# A helical minibinder for a Sphingomonas MarR-type protein

A lone tryptophan lay within the binding site on the target, an HTH marR-type domain-containing protein from Sphingomonas. The starting design, an 89-residue minibinder, used three helices to meet this indole ring and the surface on either side of it. All structures and outcomes described here were computed, and none was measured in an experiment.

Target sequence: MILELYVSNAEEKVMPVTQLCVLSGGSTTTALRHIEQLEALGYIDRRPDLKDRRRANVTMLPRLRSAVEQWLDLQITAFHMRG

Starting binder sequence: SSKLFRKFMRDFRKRLDVEMKKILKKYPDAESPEAIREMRLDLARAIINVANDLAQSPEYKKHEEELYDKFYEYFDGSILESAELLAAQ

This is the structural model for those sequences.
Amino acid sequence: MILELYVSNAEEKVMPVTQLCVLSGGSTTTALRHIEQLEALGYIDRRPDLKDRRRANVTMLPRLRSAVEQWLDLQITAFHMRG
Amino acid sequence: SSKLFRKFMRDFRKRLDVEMKKILKKYPDAESPEAIREMRLDLARAIINVANDLAQSPEYKKHEEELYDKFYEYFDGSILESAELLAAQ
């Protein structure tokens, strides 16, 4: 879920809630619960779609983007240390 | 089962290591902010693509939903754990 948001945010693409649930590959109920948890922690924001206010789009907030960037840097460092 | 996911993760890491070598070869001295940003994106895409290709392969297709749930729980959890450690500093 989080990495898909990171890529879509970097590509400046809209990420609807329904699409994020599908991309997570698991149950919709589980995915919606994770989205609510991320929102409550201040990691994402849900905003009404500009064309249809009944639909919501997910935005990655700076706090989560920074955590993802650090985590990716740790993976690269760990790979260098193995190699 | 946990045996299935452990095998999946072993196969995933083996394929990701191949992709990591390609990424590091593409950015041999990634010191600029732009190069670091592009390298991060390439890695994020590689993780997603390797996981999708492996989960949809003939060996794993019958268990695709279970593997996606476990895979994203593992990686989302790891990312958020890292975020909490940052906030504690």
């Amino acid at each position: 879920m989080i990495l898909e948001l990171y890529v879509s945010n970097a590509e400046e693409k809209v990420m609807p809630v329904t699409q994020l649930c599908v991309l997570s590959g698991g149950s919709t109920t589980t995915a919606l619960r994770h989205i609510e948890q991320l929102e409550a922690l201040g990691y994402i924001d849900r905003r009404p779609d500009l064309k249809d206010r009944r639909r919501a789009n997910v935005t990655m907030l700076p706090r989560l983007r920074s955590a993802v960037e650090q985590w990716l840097d740790l993976q690269i460092t760990a790979f260098h240390m193995r190699g | 089962s946990s045996k299935l996911f452990r095998k999946f993760m072993r196969d995933f890491r083996k394929r990701l290591d191949v992709e990591m070598k390609k990424i590091l070869k593409k950015y041999p001295d990634a010191e600029s902010p732009e190069a670091i940003r592009e390298m991060r994106l390439d890695l994020a895409r590689a993780i997603i693509n390797v996981a999708n290709d492996l989960a949809q392969s003939p060996e794993y297709k019958k268990h695709e939903e279970e593997l996606y749930d476990k895979f994203y729980e593992y990686f989302d959890g790891s990312i958020l754990e890292s975020a909490e450690l940052l906030a504690a500093q």

The tryptophan, target W71, touched binder residues I47, F75, S78 and I79. The binder's first helix lay against target F79, its second crossed target Y6 and L72, and its third ran past the target's N-terminus. Each step made one or more substitutions in the binder, starting from the best design so far, and was judged against that design.

## 1. S78A

S78A, in the third helix, was predicted to be tolerated. The serine had rested against target W71 and hydrogen-bonded to it, whereas alanine had no hydroxyl and hardly reached the ring. That bond therefore seemed to contribute little. With nothing gained, the starting design was retained.

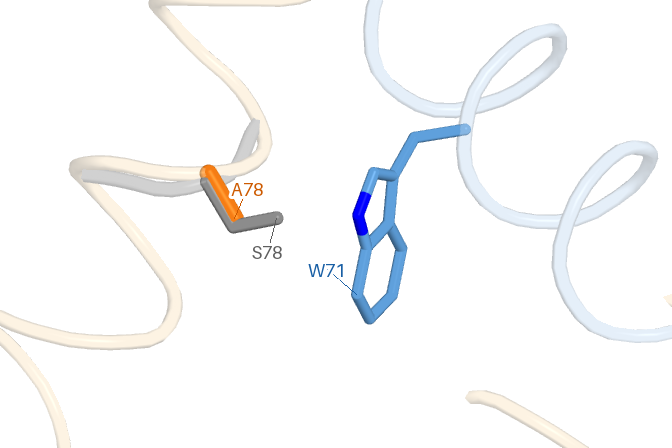
S78A beside target W71, with the old side chain in gray, the new one in orange and target residues in blue. Only one of the repeated predictions is pictured each time, with dashes for its possible hydrogen bonds; only those that persist from model to model count as bonds in the text.

## 2. R40H

The calculation was indifferent to R40H, and it was not kept. From the second helix, arginine had formed salt bridges with target E69 and D73. Histidine preserved the packing against target E69 and L72 and offered a hydrogen bond to D73 instead. Some packing elsewhere also disappeared, including that of binder A44 on target L72. The salt bridges appeared to be replaceable.

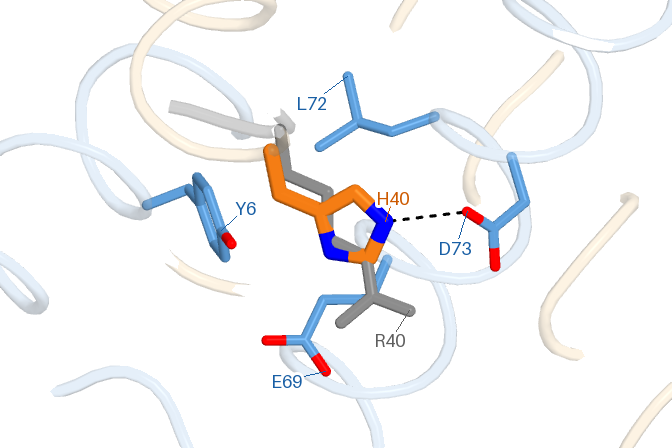
R40H with target Y6, E69, L72 and D73.

## 3. K21A+I47V

K21A+I47V came out level in the prediction and was set aside. In the first helix, alanine gave up most of the lysine's contact with target F79. In the second, valine, a carbon shorter than isoleucine, still reached target L3 but no longer W71. Binder S78 also lost its packing on that ring, while binder M20 gained target Q75. The interface apparently absorbed modest trimming.

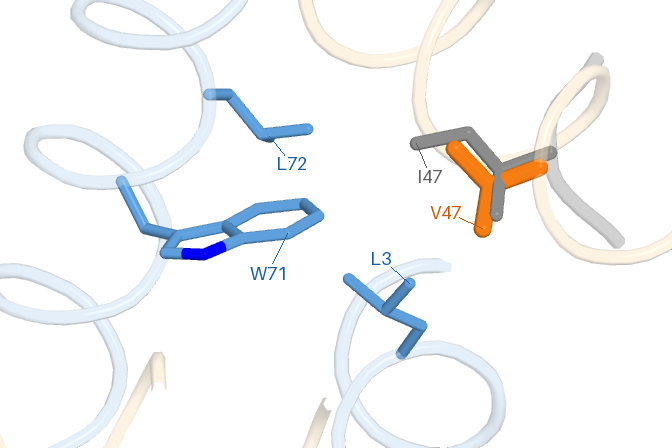
I47V with target L3, W71 and L72.

## 4. A44I+E65L

A44I+E65L was predicted to be damaging and was discarded. The small alanine in the second helix had fitted against target Y6 and L72. Isoleucine added target L3, as did binder F75, but binder I47 lost L3 and binder R45 lost target V7. In the third helix, glutamate had lain against target G26, whereas leucine only grazed the adjacent G25.

A branched side chain at position 44 may have crowded its neighbors, or leucine may have suited the target's glycine-containing loop poorly. Neither substitution was tried alone, so the cause remained open.

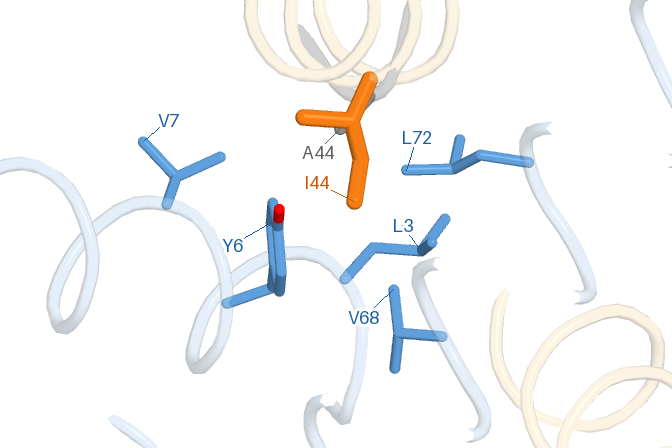
A44I with target L3, Y6, V7, V68 and L72.

## 5. Y72K

The predicted effect of Y72K was neutral, so the tyrosine stayed. This third-helix residue had contacted target E4 and S24, with a hydrogen bond to E4. Lysine instead lay against target L23 and bonded to its backbone, while binder Y68 took up a hydrogen bond to target E4. One set of polar contacts may simply have compensated for the other.

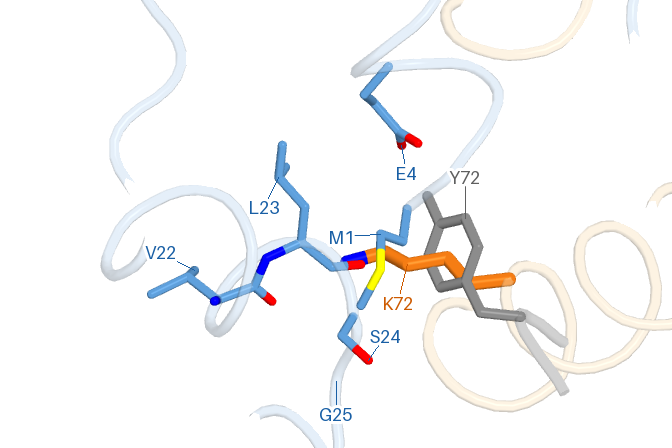
Y72K with target M1, E4, V22, L23, S24 and G25.

## 6. L43I+L86Y

L43I+L86Y was neither favored nor disfavored by the calculation and was not adopted. Isoleucine in the second helix met the same hydrophobic partners as leucine, target L72 and I76, and tyrosine near the binder's C-terminus still leaned on target Q70. Keeping these partners may explain the tolerance, although other binder residues lost some packing against target W71, F79 and H80.

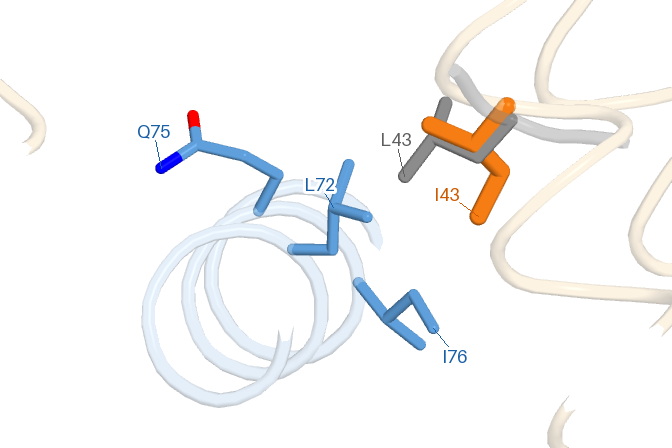
L43I with target L72, Q75 and I76.

## 7. A87W

A87W left the prediction essentially unchanged and was dropped. At the end of the third helix, alanine had scarcely reached target R63. Tryptophan spread over target R63 and S66 and hydrogen-bonded to the R63 backbone, while binder S78 lost its packing on target W71. Added contact at the rim thus brought no net predicted benefit.

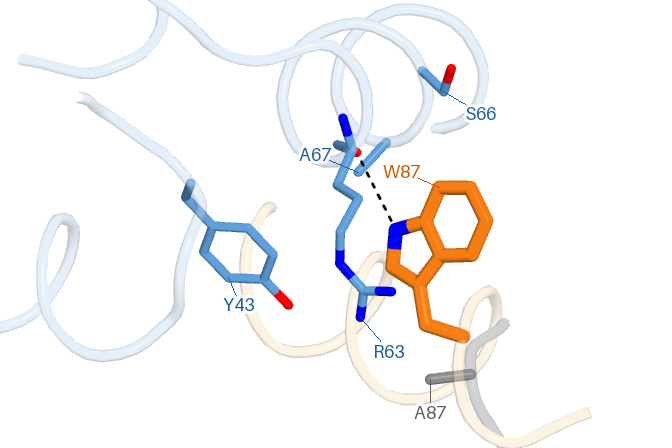
A87W with target Y43, R63, S66 and A67.

## 8. D17N

D17N was predicted to be tolerated, without earning a place in the design. Asparagine, similar in size to aspartate but uncharged, kept this first-helix position against target F79 and gave up the salt bridge to target R82. The ion pair was probably worth little, as is common where water competes for charged groups.

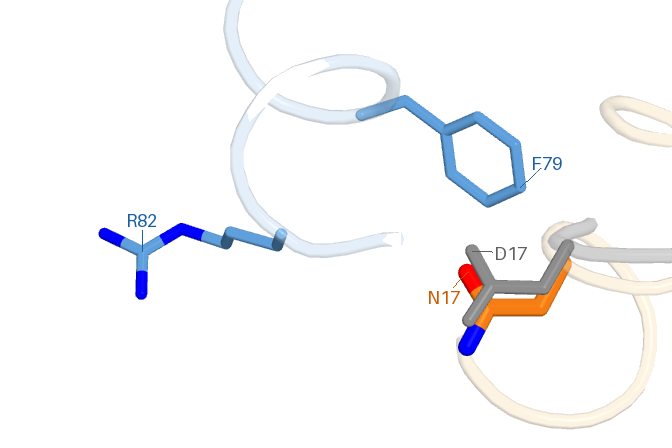
D17N with target F79 and R82.

## 9. L80H

With L80H, the design came out neither ahead nor behind in the prediction, and leucine was retained. From the third helix, it had nestled among target I2, L38 and Y43. Histidine instead contacted target L41 and Y43 and formed a hydrogen bond with the latter. The new polar interaction may have offset the lost hydrophobic packing.

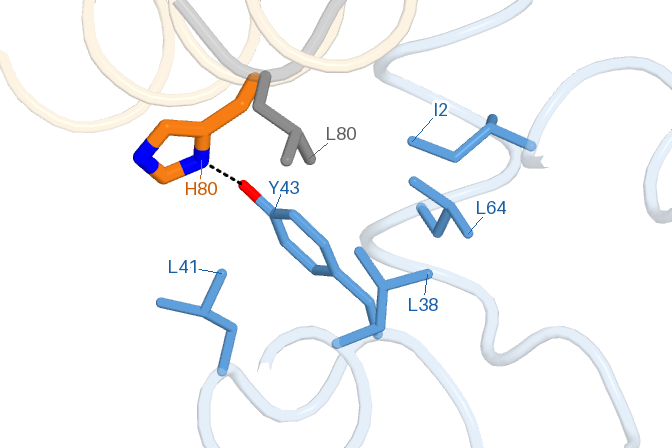
L80H with target I2, L38, L41, Y43 and L64.

## 10. L24I+R45Y

L24I+R45Y made no appreciable difference to the calculation and was not carried forward. Isoleucine in the first helix maintained contact with target F79 and H80. Tyrosine in the second stayed against target V7 and replaced the salt bridge to target E11 with a hydrogen bond. Elsewhere, binder I48 gained packing on target V7, and binder S78 lost it on target W71. Both new side chains seemed adequate stand-ins.

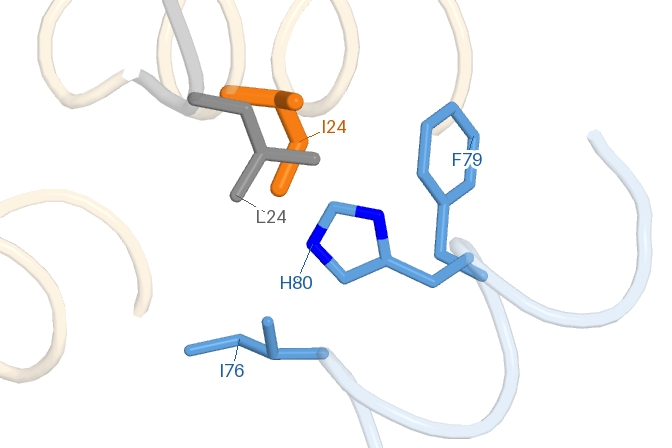
L24I with target I76, F79 and H80.

## 11. D17P+A51F

D17P+A51F was predicted to be tolerated, leaving the starting design as the best design so far. Proline lost the salt bridge to target R82 and most of the contact with target F79. Position 51, in the second helix, had no lasting target contact as either alanine or phenylalanine. Binder M20 lost target I76, while binder Y72 gained target M1. Proline often disturbs helices, and the contacts did not explain the lack of a penalty.

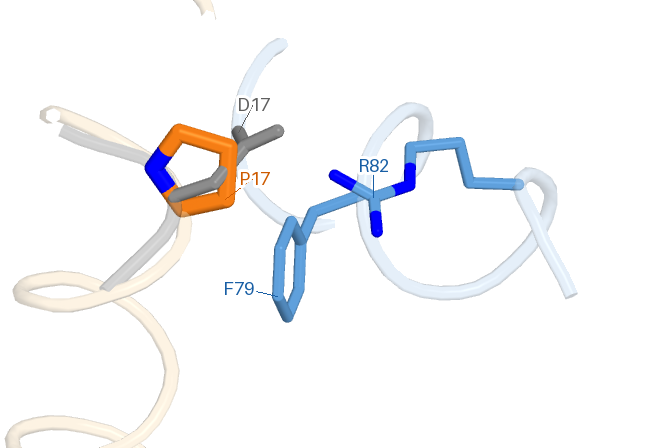
D17P with target F79 and R82.

## 12. M39R+F75I

M39R+F75I came out ahead in the prediction and became the best design so far. In the second helix, arginine lay against target I76 as methionine had, presumably through its aliphatic stem. In the third, isoleucine kept the phenylalanine's contact with target W71 and also reached target L3. Next to it, binder D76 gained packing and a hydrogen bond with target H34.

Replacing a broad ring with a compact side chain may have let the third helix settle more closely. The substitutions were only tried together, however, so neither could be credited alone.

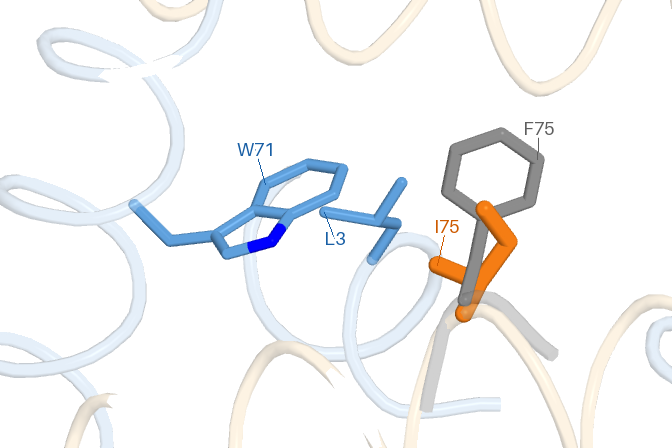
F75I with target L3 and W71.

## 13. Y72N

Y72N was predicted to be advantageous and was carried forward with M39R+F75I. The tyrosine's packing on target E4 and S24, and its bond to E4, gave way to hydrogen bonds with the backbone of target M1 and S24. Asparagine's short amide can both donate and accept hydrogen bonds, which plausibly suited it to bridging the target's N-terminus and the nearby backbone. Lysine had also bonded to backbone in step 5, without benefit, so the particular geometry probably mattered.

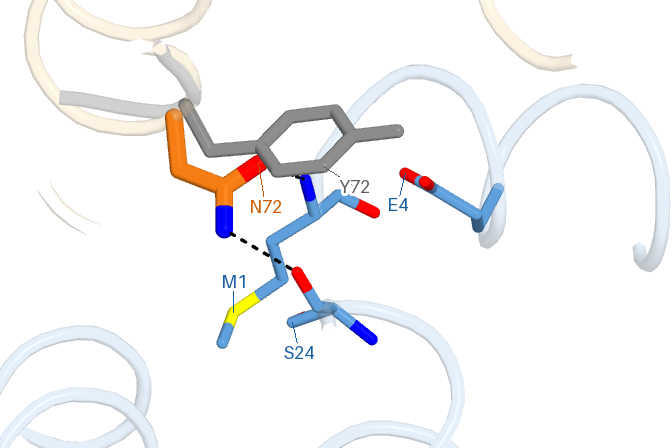
Y72N with target M1, E4 and S24.

## 14. L86S

Against the updated design, L86S had a neutral predicted effect and was not kept. Leucine had rested on target Q70, and serine hydrogen-bonded to it instead. Together with the tyrosine in step 6, this suggested that the position was permissive about both size and polarity.

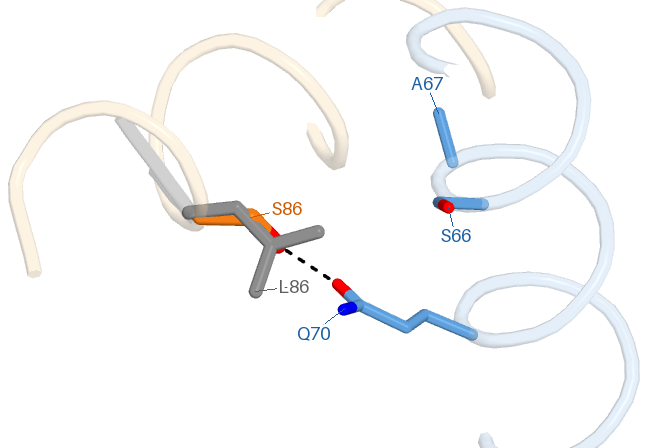
L86S with target S66, A67 and Q70.

## 15. D17E+S78R

The calculation placed D17E+S78R about even with the best design so far, which stood. Glutamate still touched target F79 but, despite its charge, did not preserve the salt bridge to target R82. Arginine lost the serine's hydrogen bond and only brushed target W71. As in steps 1 and 8, these polar interactions appeared dispensable.

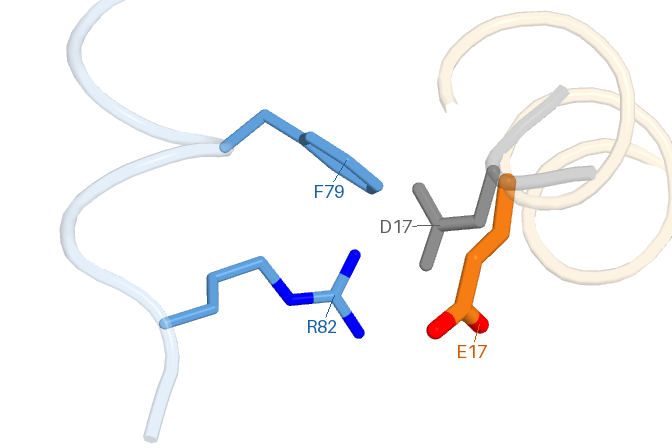
D17E with target F79 and R82.

## 16. R45Y

R45Y, now on its own, was predicted to be tolerated but was not adopted. Tyrosine again lay against target V7 and hydrogen-bonded to target E11. Binder M20, L24 and I48 picked up contacts with target Q75, I76 and V7, respectively. Position 45 seemed not to need a positive charge when the side chain offered both a nonpolar surface and a hydrogen-bond donor.

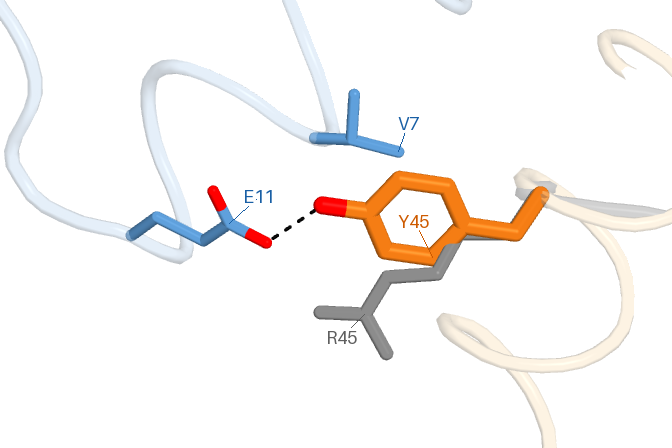
R45Y with target V7 and E11.

## 17. I47V+A87P

No clear predicted change followed I47V+A87P, and the pair was set aside. Valine again kept target L3 and lost W71, while position 87 had no persistent target contact before or after. Binder I75 lost target L3, but binder M20, S82 and L86 gained contacts with target Q75, Q70 and S66, respectively. These gains may have balanced the thinner central packing.

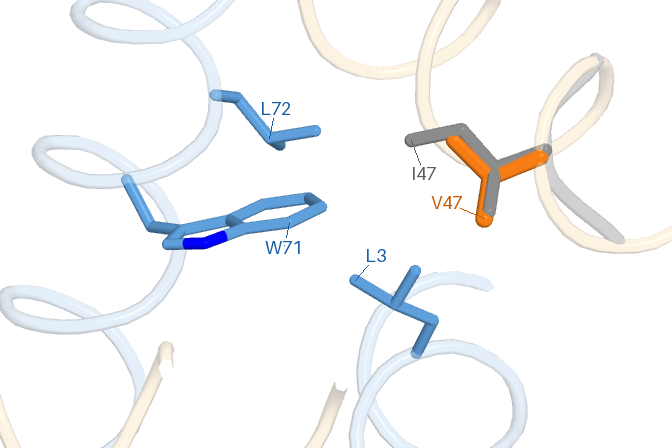
I47V with target L3, W71 and L72.

## 18. L43I

L43I alone came out level in the prediction, so leucine remained. Either isomer covered target L72 and I76. Binder L24 shifted from target H80 to I76, and binder R13 came against target R82. In agreement with step 6, this hydrophobic patch seemed insensitive to where the side chain branched.

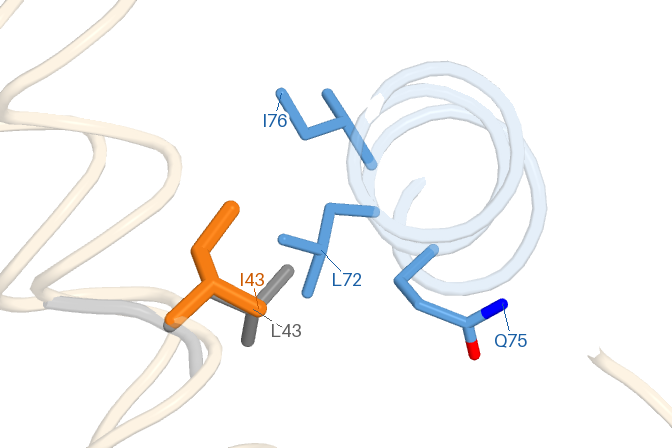
L43I with target L72, Q75 and I76.

## 19. R37K

R37K was neither favored nor disfavored by the calculation and was not kept. The second-helix arginine had hydrogen-bonded to the backbone of target A10 while sitting near the like-charged target R65. Lysine made no sustained target contact, and binder M20 gained target Q75. Losing the bond and easing the repulsion may have roughly cancelled.

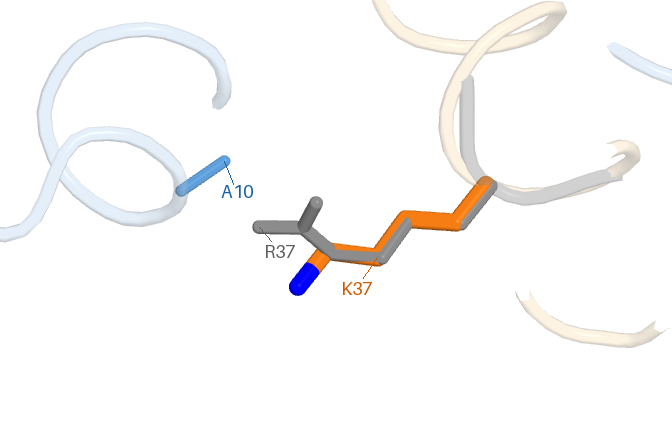
R37K with target A10.

## The final design and what the target wanted

The best design overall carried M39R+F75I+Y72N and came out far ahead of the starting design in the prediction.

Final binder sequence: SSKLFRKFMRDFRKRLDVEMKKILKKYPDAESPEAIRERRLDLARAIINVANDLAQSPEYKKHEEELYDKFNEYIDGSILESAELLAAQ

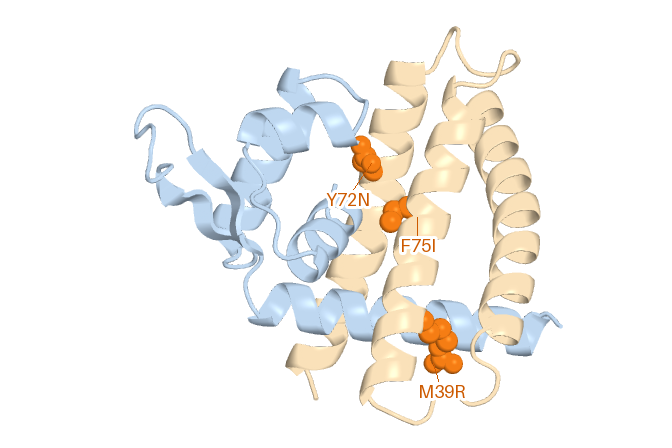
The whole final complex, with the target in pale blue, the binder in pale orange and the side chains that differ from the start as orange spheres.

The modelled interface rested on a hydrophobic band. Binder I47, I75 and I79 gathered around target L3 and W71, binder L41, L43 and A44 covered target Y6, L72 and I76, and binder M20 and L24 met target F79. Several of these positions were never varied, so their importance was inferred from contacts alone. Similar aliphatic side chains were tolerated at binder positions 24, 43 and 47.

The predictions favored a short amide at binder position 72, bonding to the backbone of target M1 and S24, and isoleucine at 75 combined with arginine at 39. In the final model, binder D76 extended that polar network to target M1, I2 and H34, and binder D69 bonded to the backbone of target S27.

The predictions showed little preference for the salt bridges at binder positions 17, 40 and 45, the hydrogen bond at 78, or extra bulk at 86 and 87. They disfavored isoleucine at 44 together with leucine at 65, making a small residue at 44 and a polar one at 65 the cautious choice. Overall, they favored compact aliphatic packing around the target's tryptophan, bordered by short polar side chains that reached its backbone.